# Fitting a nanobody to the helices of a DUF4476 protein

A lysine, with a long hydrocarbon stem and a charged tip, sits among hydrophobic residues on the helical face of this target, a DUF4476 domain-containing protein from Mucilaginibacter. The binder is a 119-residue nanobody. All structures and binding outcomes here are computed, not measured.

Target: MKKVLYTALLLALSFGAKLSAEQVRHRFEVPVHQKIQHPKQAMPDEQAHAILAAMQQKGSDGDKVLVLTAGVKDKGITTKQLTPLLKQFAADPGKLVSAKFAYPYTVDYKQYDKLKDLFADEDSKRELESYVSKHDR

Starting binder: QLQLVETGGGLVKPGGSLRLSCVVSGFGVFFAWMAWVRQAPGKELEWVSSILSVLGRIYYEDSVKGRFTISTDNAKNTLYLQMSSLKPEDTAVYYCARLNVFDDEILYWGQGTQVTVSS

Here is the predicted structure of the unmutated complex.
Amino acid sequence: MKKVLYTALLLALSFGAKLSAEQVRHRFEVPVHQKIQHPKQAMPDEQAHAILAAMQQKGSDGDKVLVLTAGVKDKGITTKQLTPLLKQFAADPGKLVSAKFAYPYTVDYKQYDKLKDLFADEDSKRELESYVSKHDR
Amino acid sequence: QLQLVETGGGLVKPGGSLRLSCVVSGFGVFFAWMAWVRQAPGKELEWVSSILSVLGRIYYEDSVKGRFTISTDNAKNTLYLQMSSLKPEDTAVYYCARLNVFDDEILYWGQGTQVTVSS
């Protein structure tokens, strides 16, 4: 009831003043509510190992995000291959953005909730679970 | 405490410039999808620009391309909107917002800062 009242109040106060989900979706690289077409085939383990080695040469989580995302984009990866890559991050923020980026490229995406155990903060675990749940449809 | 605080608004003549700032506490802007949104009196809320600094992804609404520049200063945990060639139709309250990464949800908003473009 409280959530429904809040939503109704916002709509009543916001005649013509509401940011639409469509405006937000059209302005981002990855549309949020589109069905994800996960790949059927993972990269060779040698390629995943090469990404890992490149990440280990980087001194910051920001640079590690760049290596991981470049290596994973438009390729297939398994949660087993992804786990060592995510473990390279010193803190949850870089790990979380990388995990969300990699989800559409993950072959065994139904195993993705197991990756939450790599995170230190409960807020990070909840954000990942929410992201996966919203996009598992 | 999570906070987004916008400053830098004011009254400016057409063709003028302003720089808006948003000081963020409670999360880091470098790994976050950050955005500027605006609302003119009696109008719908409008997305203006967004940035994901870690990936170098920057997007602009068509009406502000070439006039507005979004950026972050990670050391100060601050989001900026440099506005130039301002027009009367840019008159609005400007809000700093955090979006959910790769999602259409707006997680947090600031209180806003007024920009008025008028002769």
């Amino acid at each position: 009831m409280k959530k429904v009242l809040y939503t109704a109040l916002l709509l009543a106060l916001s005649f013509g003043a509401k940011l639409s989900a469509e405006q937000v979706r059209h302005r981002f690289e990855v549309p949020v509510h589109q069905k994800i077409q996960h790949p059927k085939q993972a990269m060779p383990d040698e390629q995943a190992h090469a990404i890992l080695a490149a990440m280990q040469q980087k001194g910051s989580d920001g640079d590690k995000v760049l290596v991981l995302t470049a290596g994973v984009k438009d390729k297939g990866i398994t949660t087993k291959q992804l786990t060592p890559l995510l473990k390279q991050f010193a803190a949850d923020p870089g790990k979380l953005v990388s995990a969300k980026f990699a989800y559409p490229y993950t072959v065994d995406y139904k195993q993705y909730d197991k990756l939450k155990d790599l995170f230190a903060d409960e807020d990070s675990k909840r954000e990942l679970e929410s992201y996966v749940s919203k996009h598992d449809r | 405490q999570l906070q987004l605080v916008e400053t830098g608004g004011g009254l400016v003549k057409p063709g003028g410039s302003l720089r808006l700032s948003c000081v963020v506490s409670g999360f880091g802007v470098f790994f976050a999808w950050m955005a500027w949104v605006r609302q003119a009196p009696g109008k719908e809320l409008e997305w203006v620009s967004s940035i994901l600094s870690v990936l170098g992804r920057i997007y602009y609404e068509d009406s502000v391309k070439g006039r507005f520049t979004i950026s972050t200063d990670n050391a100060k945990n601050t989001l900026y909107l440099q506005m130039s060639s301002l027009k009367p139709e840019d008159t609005a309250v400007y809000y700093c917002a955090r979006l959910n990464v790769f999602d259409d949800e707006i997680l947090y908003w600031g209180q806003g800062t007024q920009v008025t473009v008028s002769s």

Numbering runs sequentially along each chain, without an antibody scheme. Replacements are always in the binder, and each variant is built on and compared with the current lead, initially the starting binder.

## CDR1, CDR2 and the target helices

Q: Binder F31 rests on target D61, G62, V65, P93 and G94, and binder L55 on target T69. Does F31M+L55F strengthen binding?

A: No, predicted binding gets far weaker. No reliable pose emerges, so new contacts are unknown, and neither replacement can be singled out.

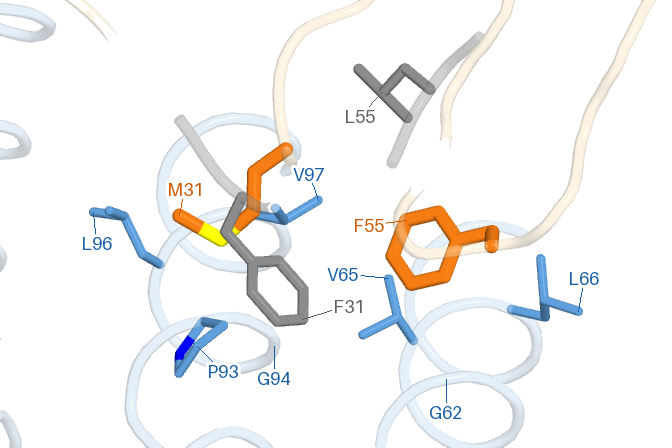
F31M+L55F near target G62, V65, P93 and G94, with old side chains gray, new ones orange and target residues blue. These views use one predicted model apiece and draw its polar contacts as dashes; the description keeps to bonds found in a majority of the models.

Q: Does L55W, which enlarges the leucine against target T69, gain or lose affinity?

A: It loses much of its predicted affinity and has no dependable pose. Tryptophan is probably too bulky to lie against this helix.

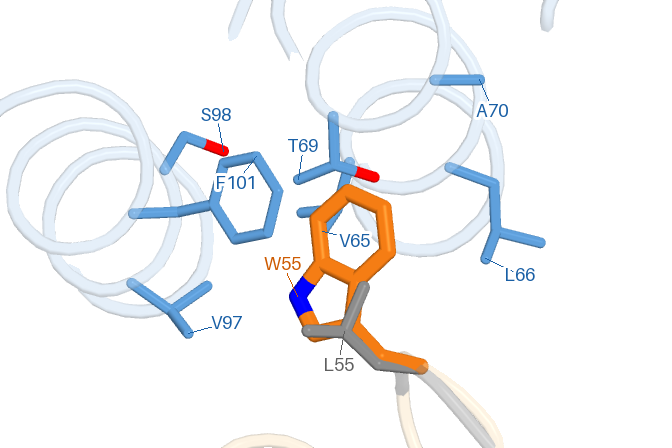
L55W laid onto the earlier pose, beside target V65, T69 and V97.

Q: Binder F31 covers the patch around target G62 and P93, while binder D103 forms a salt bridge with target K134. Could F31N+D103M boost binding?

A: No, modelled binding drops sharply, leaving the pose uncertain. Losing the ring, the charge pair or both could be responsible.

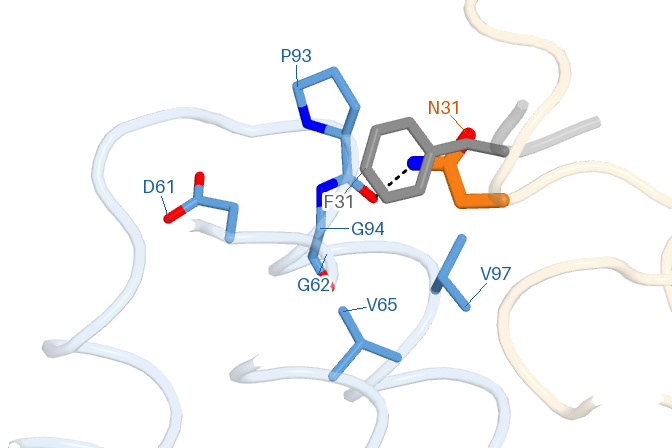
F31N among target D61, G62, P93 and G94.

Q: Binder V54 nestles against target G62 and V65. How does V54Y compare with the current lead?

A: It is predicted to bind far more weakly, with no settled pose. Glycine lets a neighbor approach the helix closely, likely leaving room for valine but not tyrosine.

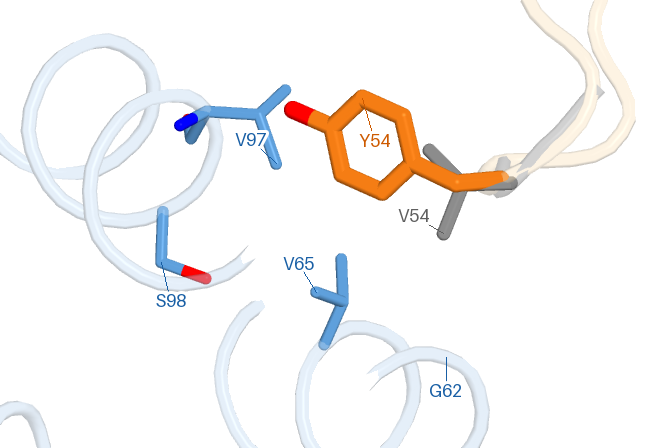
V54Y laid onto the earlier pose, near target G62, V65 and V97.

## The rim of the interface

Q: Binder W33 has no steady target contact, and binder D103 pairs with target K134. Any binding penalty from W33D+D103Y?

A: Yes, a large predicted penalty, and the binder cannot be placed reliably. The missing salt bridge may matter, as may the new charge in CDR1.

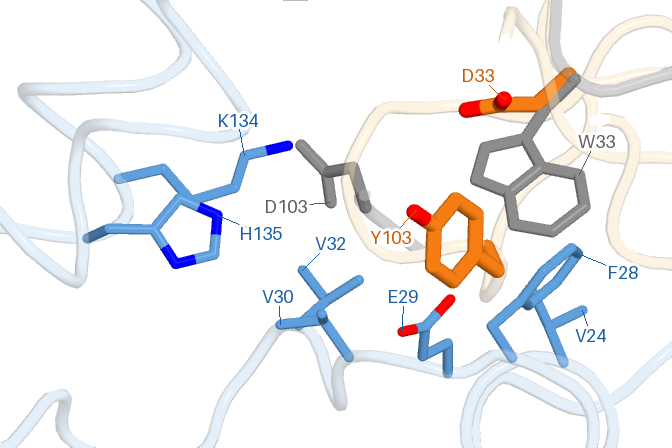
W33D+D103Y laid onto the earlier pose, with target F28, E29 and K134.

Q: Binder D104 touches target V24 and forms a salt bridge with target R25. After D104P, does binding go down?

A: No, predicted binding goes up, and this variant becomes the current lead. The pose shifts, with proline still on target V24 and the salt bridge gone. Proline restricts the backbone, which may hold CDR3 in a favorable shape.

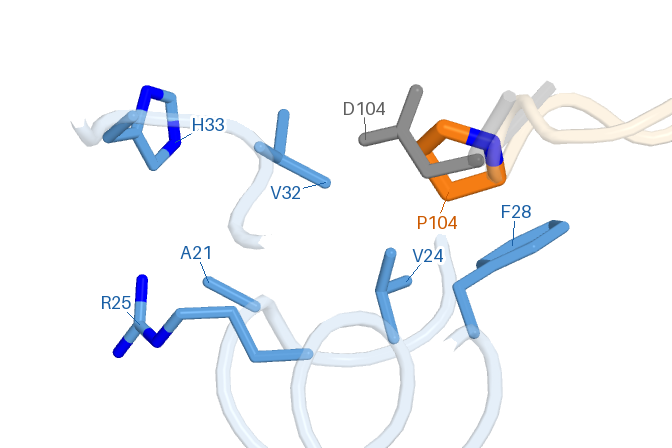
D104P beside target V24, R25 and F28.

Q: Binder W33 now leans on target F28, and binder R57 pairs with target E29. Does W33S+R57L strengthen binding?

A: Yes, predicted binding is far stronger, and both replacements are carried forward. Neither new residue contacts the target steadily, but the pose moves and binder F102 reaches target V97. Shedding one or both large side chains may let the loops settle better on the helices.

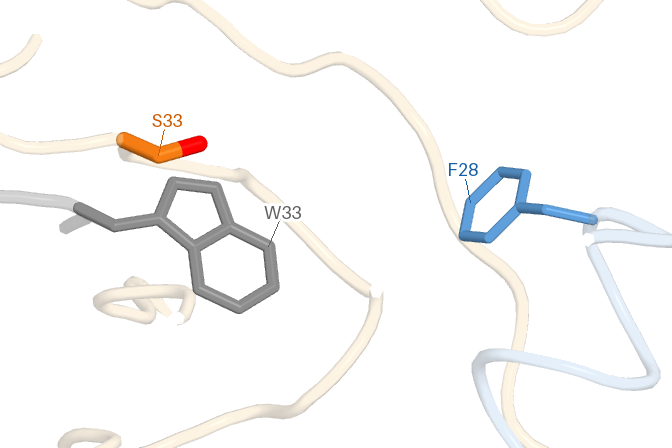
W33S beside target F28.

## CDR1 and the glycine patch

Q: Binder F31 lies on target D61, G62, P93 and G94, and binder N100 hydrogen-bonds to target K100. Does F31E+N100A gain or lose affinity?

A: It loses a great deal of predicted affinity. In a shifted pose, glutamate retains only target P93 and alanine grazes target E127. Binder V101 gains a backbone hydrogen bond to target E127, but binder L55 and F102 leave target V65 and V97, respectively. An acid probably suits this largely nonpolar patch beside target D61 poorly, though the alanine may contribute.

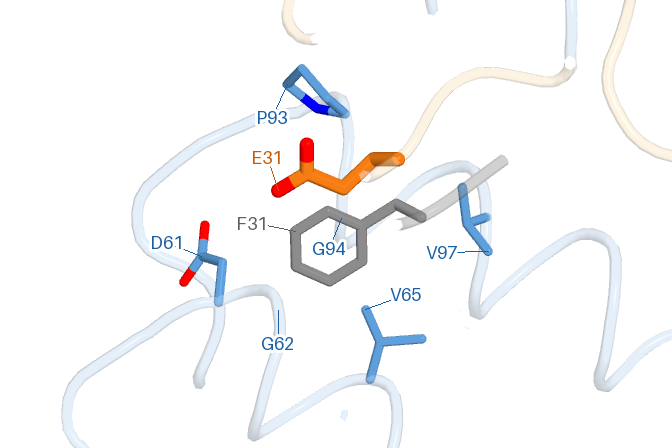
F31E near target D61, G62, P93 and G94.

Q: Could F31W, which enlarges the ring on that same patch, boost binding?

A: No, modelled binding falls. Tryptophan touches the same target residues, but the pose shifts and binder V54 loses target G62. The larger ring may prop CDR2 away from the helix.

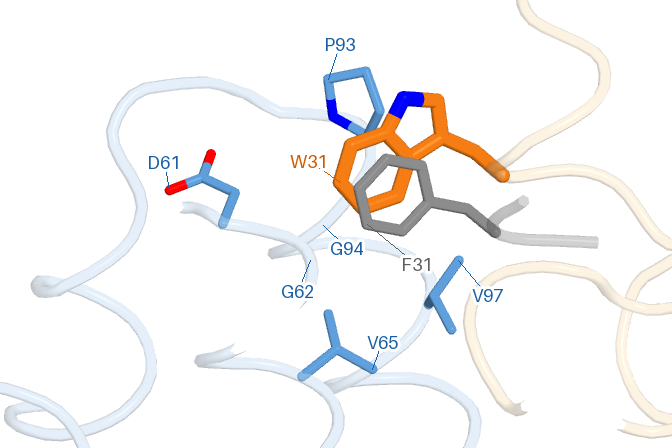
F31W with target D61, G62, P93 and G94.

Q: Binder F30 only brushes target G62, while binder F31 covers the patch. How does F30L+F31Q bind compared with the current lead?

A: Far more weakly, by prediction, and without a trustworthy pose. Polar glutamine is plausibly a poor substitute for a flat ring lying on glycine and proline, but its effect is not isolated.

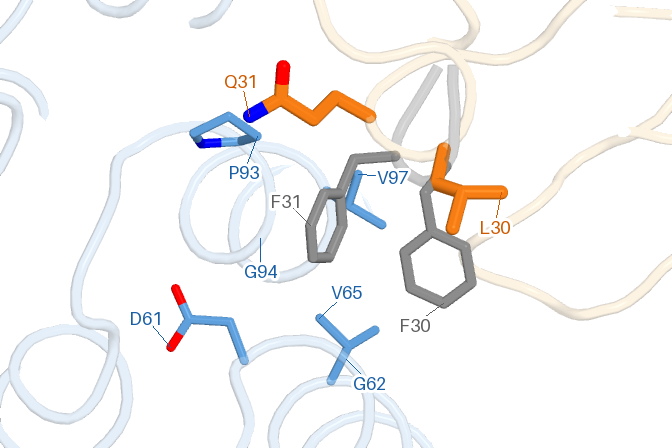
F30L+F31Q laid onto the earlier pose, near target G62, P93 and G94.

## CDR2 and the far side of CDR3

Q: Binder P104 grazes target V24, and binder E105 touches target L9 and pairs with target K134. Any penalty from P104M+E105Y?

A: Yes, predicted binding is weaker. As the pose shifts, methionine meets target F28, tyrosine skims target K18 and K134, and binder F102 loses target V97. The new packing may not repay the loss of the salt bridge or of proline's stiffness.

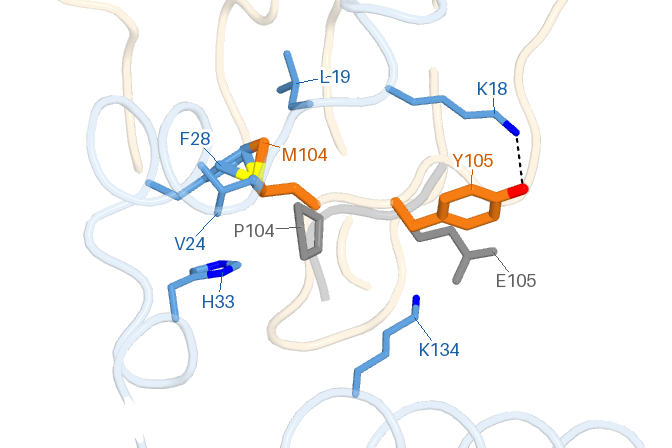
P104M+E105Y near target K18, F28 and K134, with the old binder laid onto the new pose.

Q: Binder V54 sits against target G62 and V65, and binder L55 against target V65 and T69. After V54Q+L55Q, does binding go down?

A: Yes, predicted binding falls steeply, and no clear pose remains. Burying amides on this largely nonpolar surface would likely cost hydrogen bonds to water with little return.

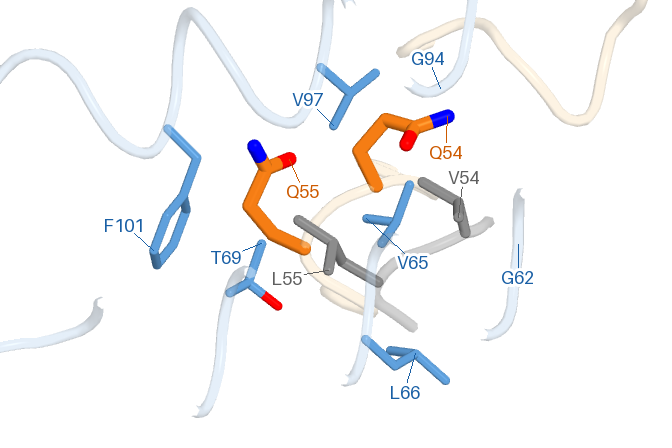
V54Q+L55Q laid onto the earlier pose, beside target G62, V65 and T69.

Q: Binder I106 makes only glancing contact with target L19. Does I106V strengthen binding?

A: No, computed binding stays about the same, and the current lead stands. The pose shifts and valine has no steady partner, suggesting that the original contact contributes little.

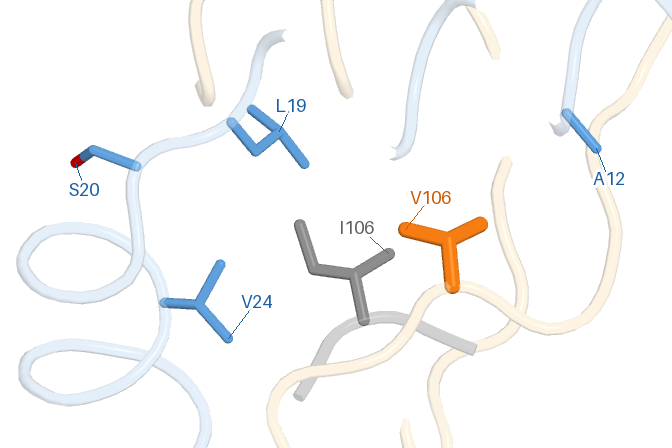
I106V near target L19, S20 and V24.

## The loops around target V97 and K100

Q: Binder R98 forms a salt bridge with target E127, while binder V101 touches target V97 and makes a backbone hydrogen bond to target K100. Does R98G+V101L gain or lose affinity?

A: Predicted affinity drops heavily, and the pose is unresolved. Glycine removes the charge pair and may loosen CDR3, although leucine could also fit badly.

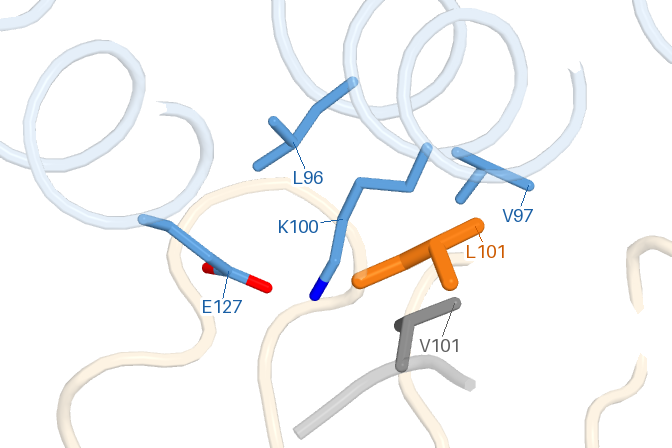
V101L laid onto the earlier pose, among target L96, V97, K100 and E127.

Q: Binder V101 and F102 both contact target V97 and K100, and the ring also meets target F101. Could V101D+F102Y boost binding?

A: No, modelled binding weakens. Aspartate forms a salt bridge with target K100, and tyrosine hydrogen-bonds to the backbone of target V97. In the shifted pose, binder F31 and L52 also reach target V65 and V97, respectively. These gains do not explain the decline. It may reflect the cost of burying polar groups, or repulsion as binder R98 nears target K100.

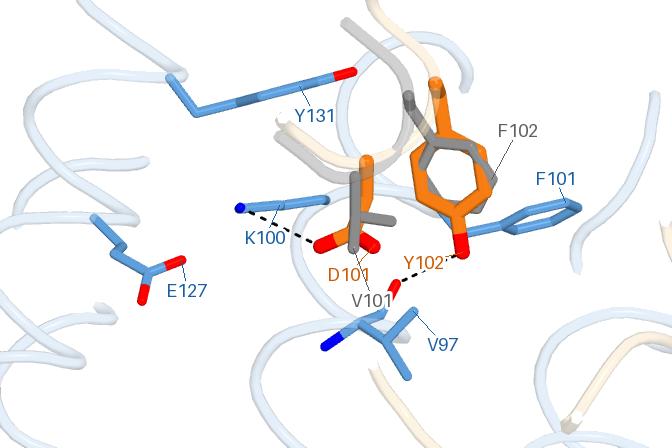
V101D+F102Y beside target V97, K100 and F101.

Q: Binder N100 and V101 both hydrogen-bond to target K100, and the valine rests on target V97. How does N100F+V101I compare with the current lead?

A: It is predicted to bind more tightly and becomes the current lead. Phenylalanine lies against target E127. Isoleucine touches target L96, V97 and K100, with backbone hydrogen bonds to target K100 and E127. As the pose shifts, target V97 gains binder V54 and loses binder F102. Broader nonpolar packing probably helps, though neither replacement can take the credit alone.

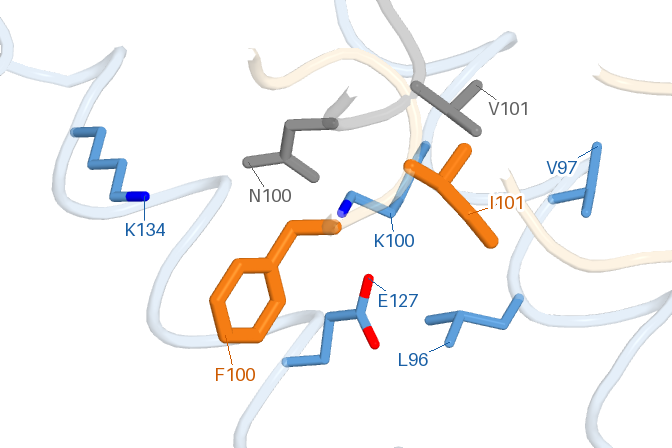
N100F+V101I with target L96, V97, K100 and E127.

Q: Binder V54 now touches target G62, V65 and V97, while binder P104 has no steady contact. Any penalty from V54W+P104Y?

A: Yes, a severe predicted penalty, with no reliable pose. As with V54Y, crowding is a likely cause, and losing the proline may add to it.

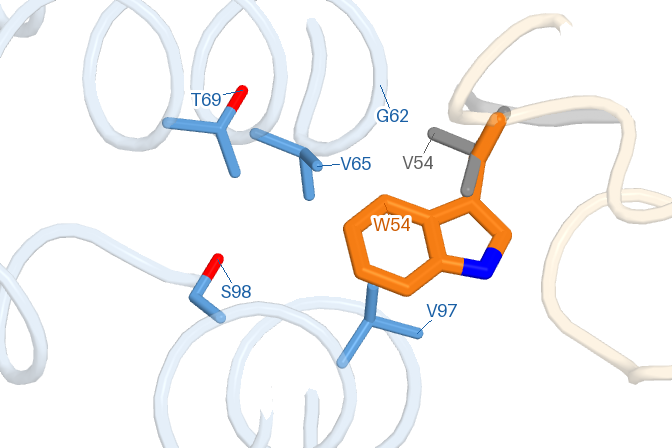
V54W laid onto the earlier pose, near target G62, V65 and V97.

## The whole interface

The best design carries W33S+R57L+N100F+V101I+D104P. It has a confidently modelled interface and is predicted to bind far better than the start.

Final binder: QLQLVETGGGLVKPGGSLRLSCVVSGFGVFFASMAWVRQAPGKELEWVSSILSVLGLIYYEDSVKGRFTISTDNAKNTLYLQMSSLKPEDTAVYYCARLFIFDPEILYWGQGTQVTVSS

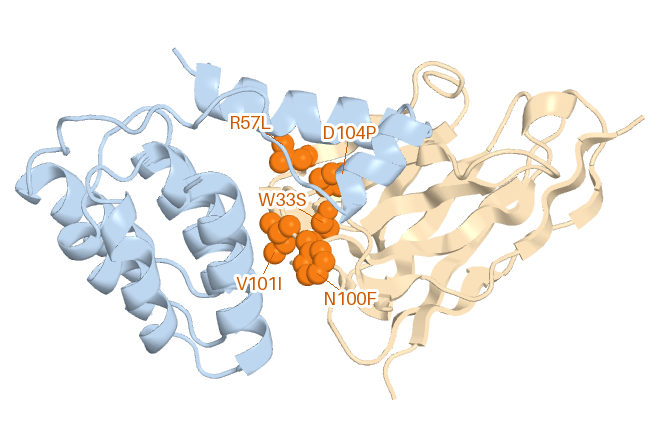
The final complex, with the target pale blue, the binder pale orange and side chains that differ from the start as orange spheres.

The predictions favor closely sized hydrophobic side chains against the target helices. Binder position 31 does best with phenylalanine over target G62, P93 and G94, where even tryptophan falls short. Binder V54 and L55 supply aliphatic packing around target V65 and V97, and every variant with aromatic or polar residues at these positions fares far worse.

In CDR3, the predictions favor binder F100, I101 and F102 around target K100, and acidic binder D103 and E105 facing target K134, although this evidence comes from paired replacements. They also favor proline at binder position 104 and the smaller pair of binder S33 and L57, even at the price of salt bridges on the rim. What they disfavor is added bulk where CDR2 meets the helices, and polar groups in the hydrophobic center, even when those groups find partners.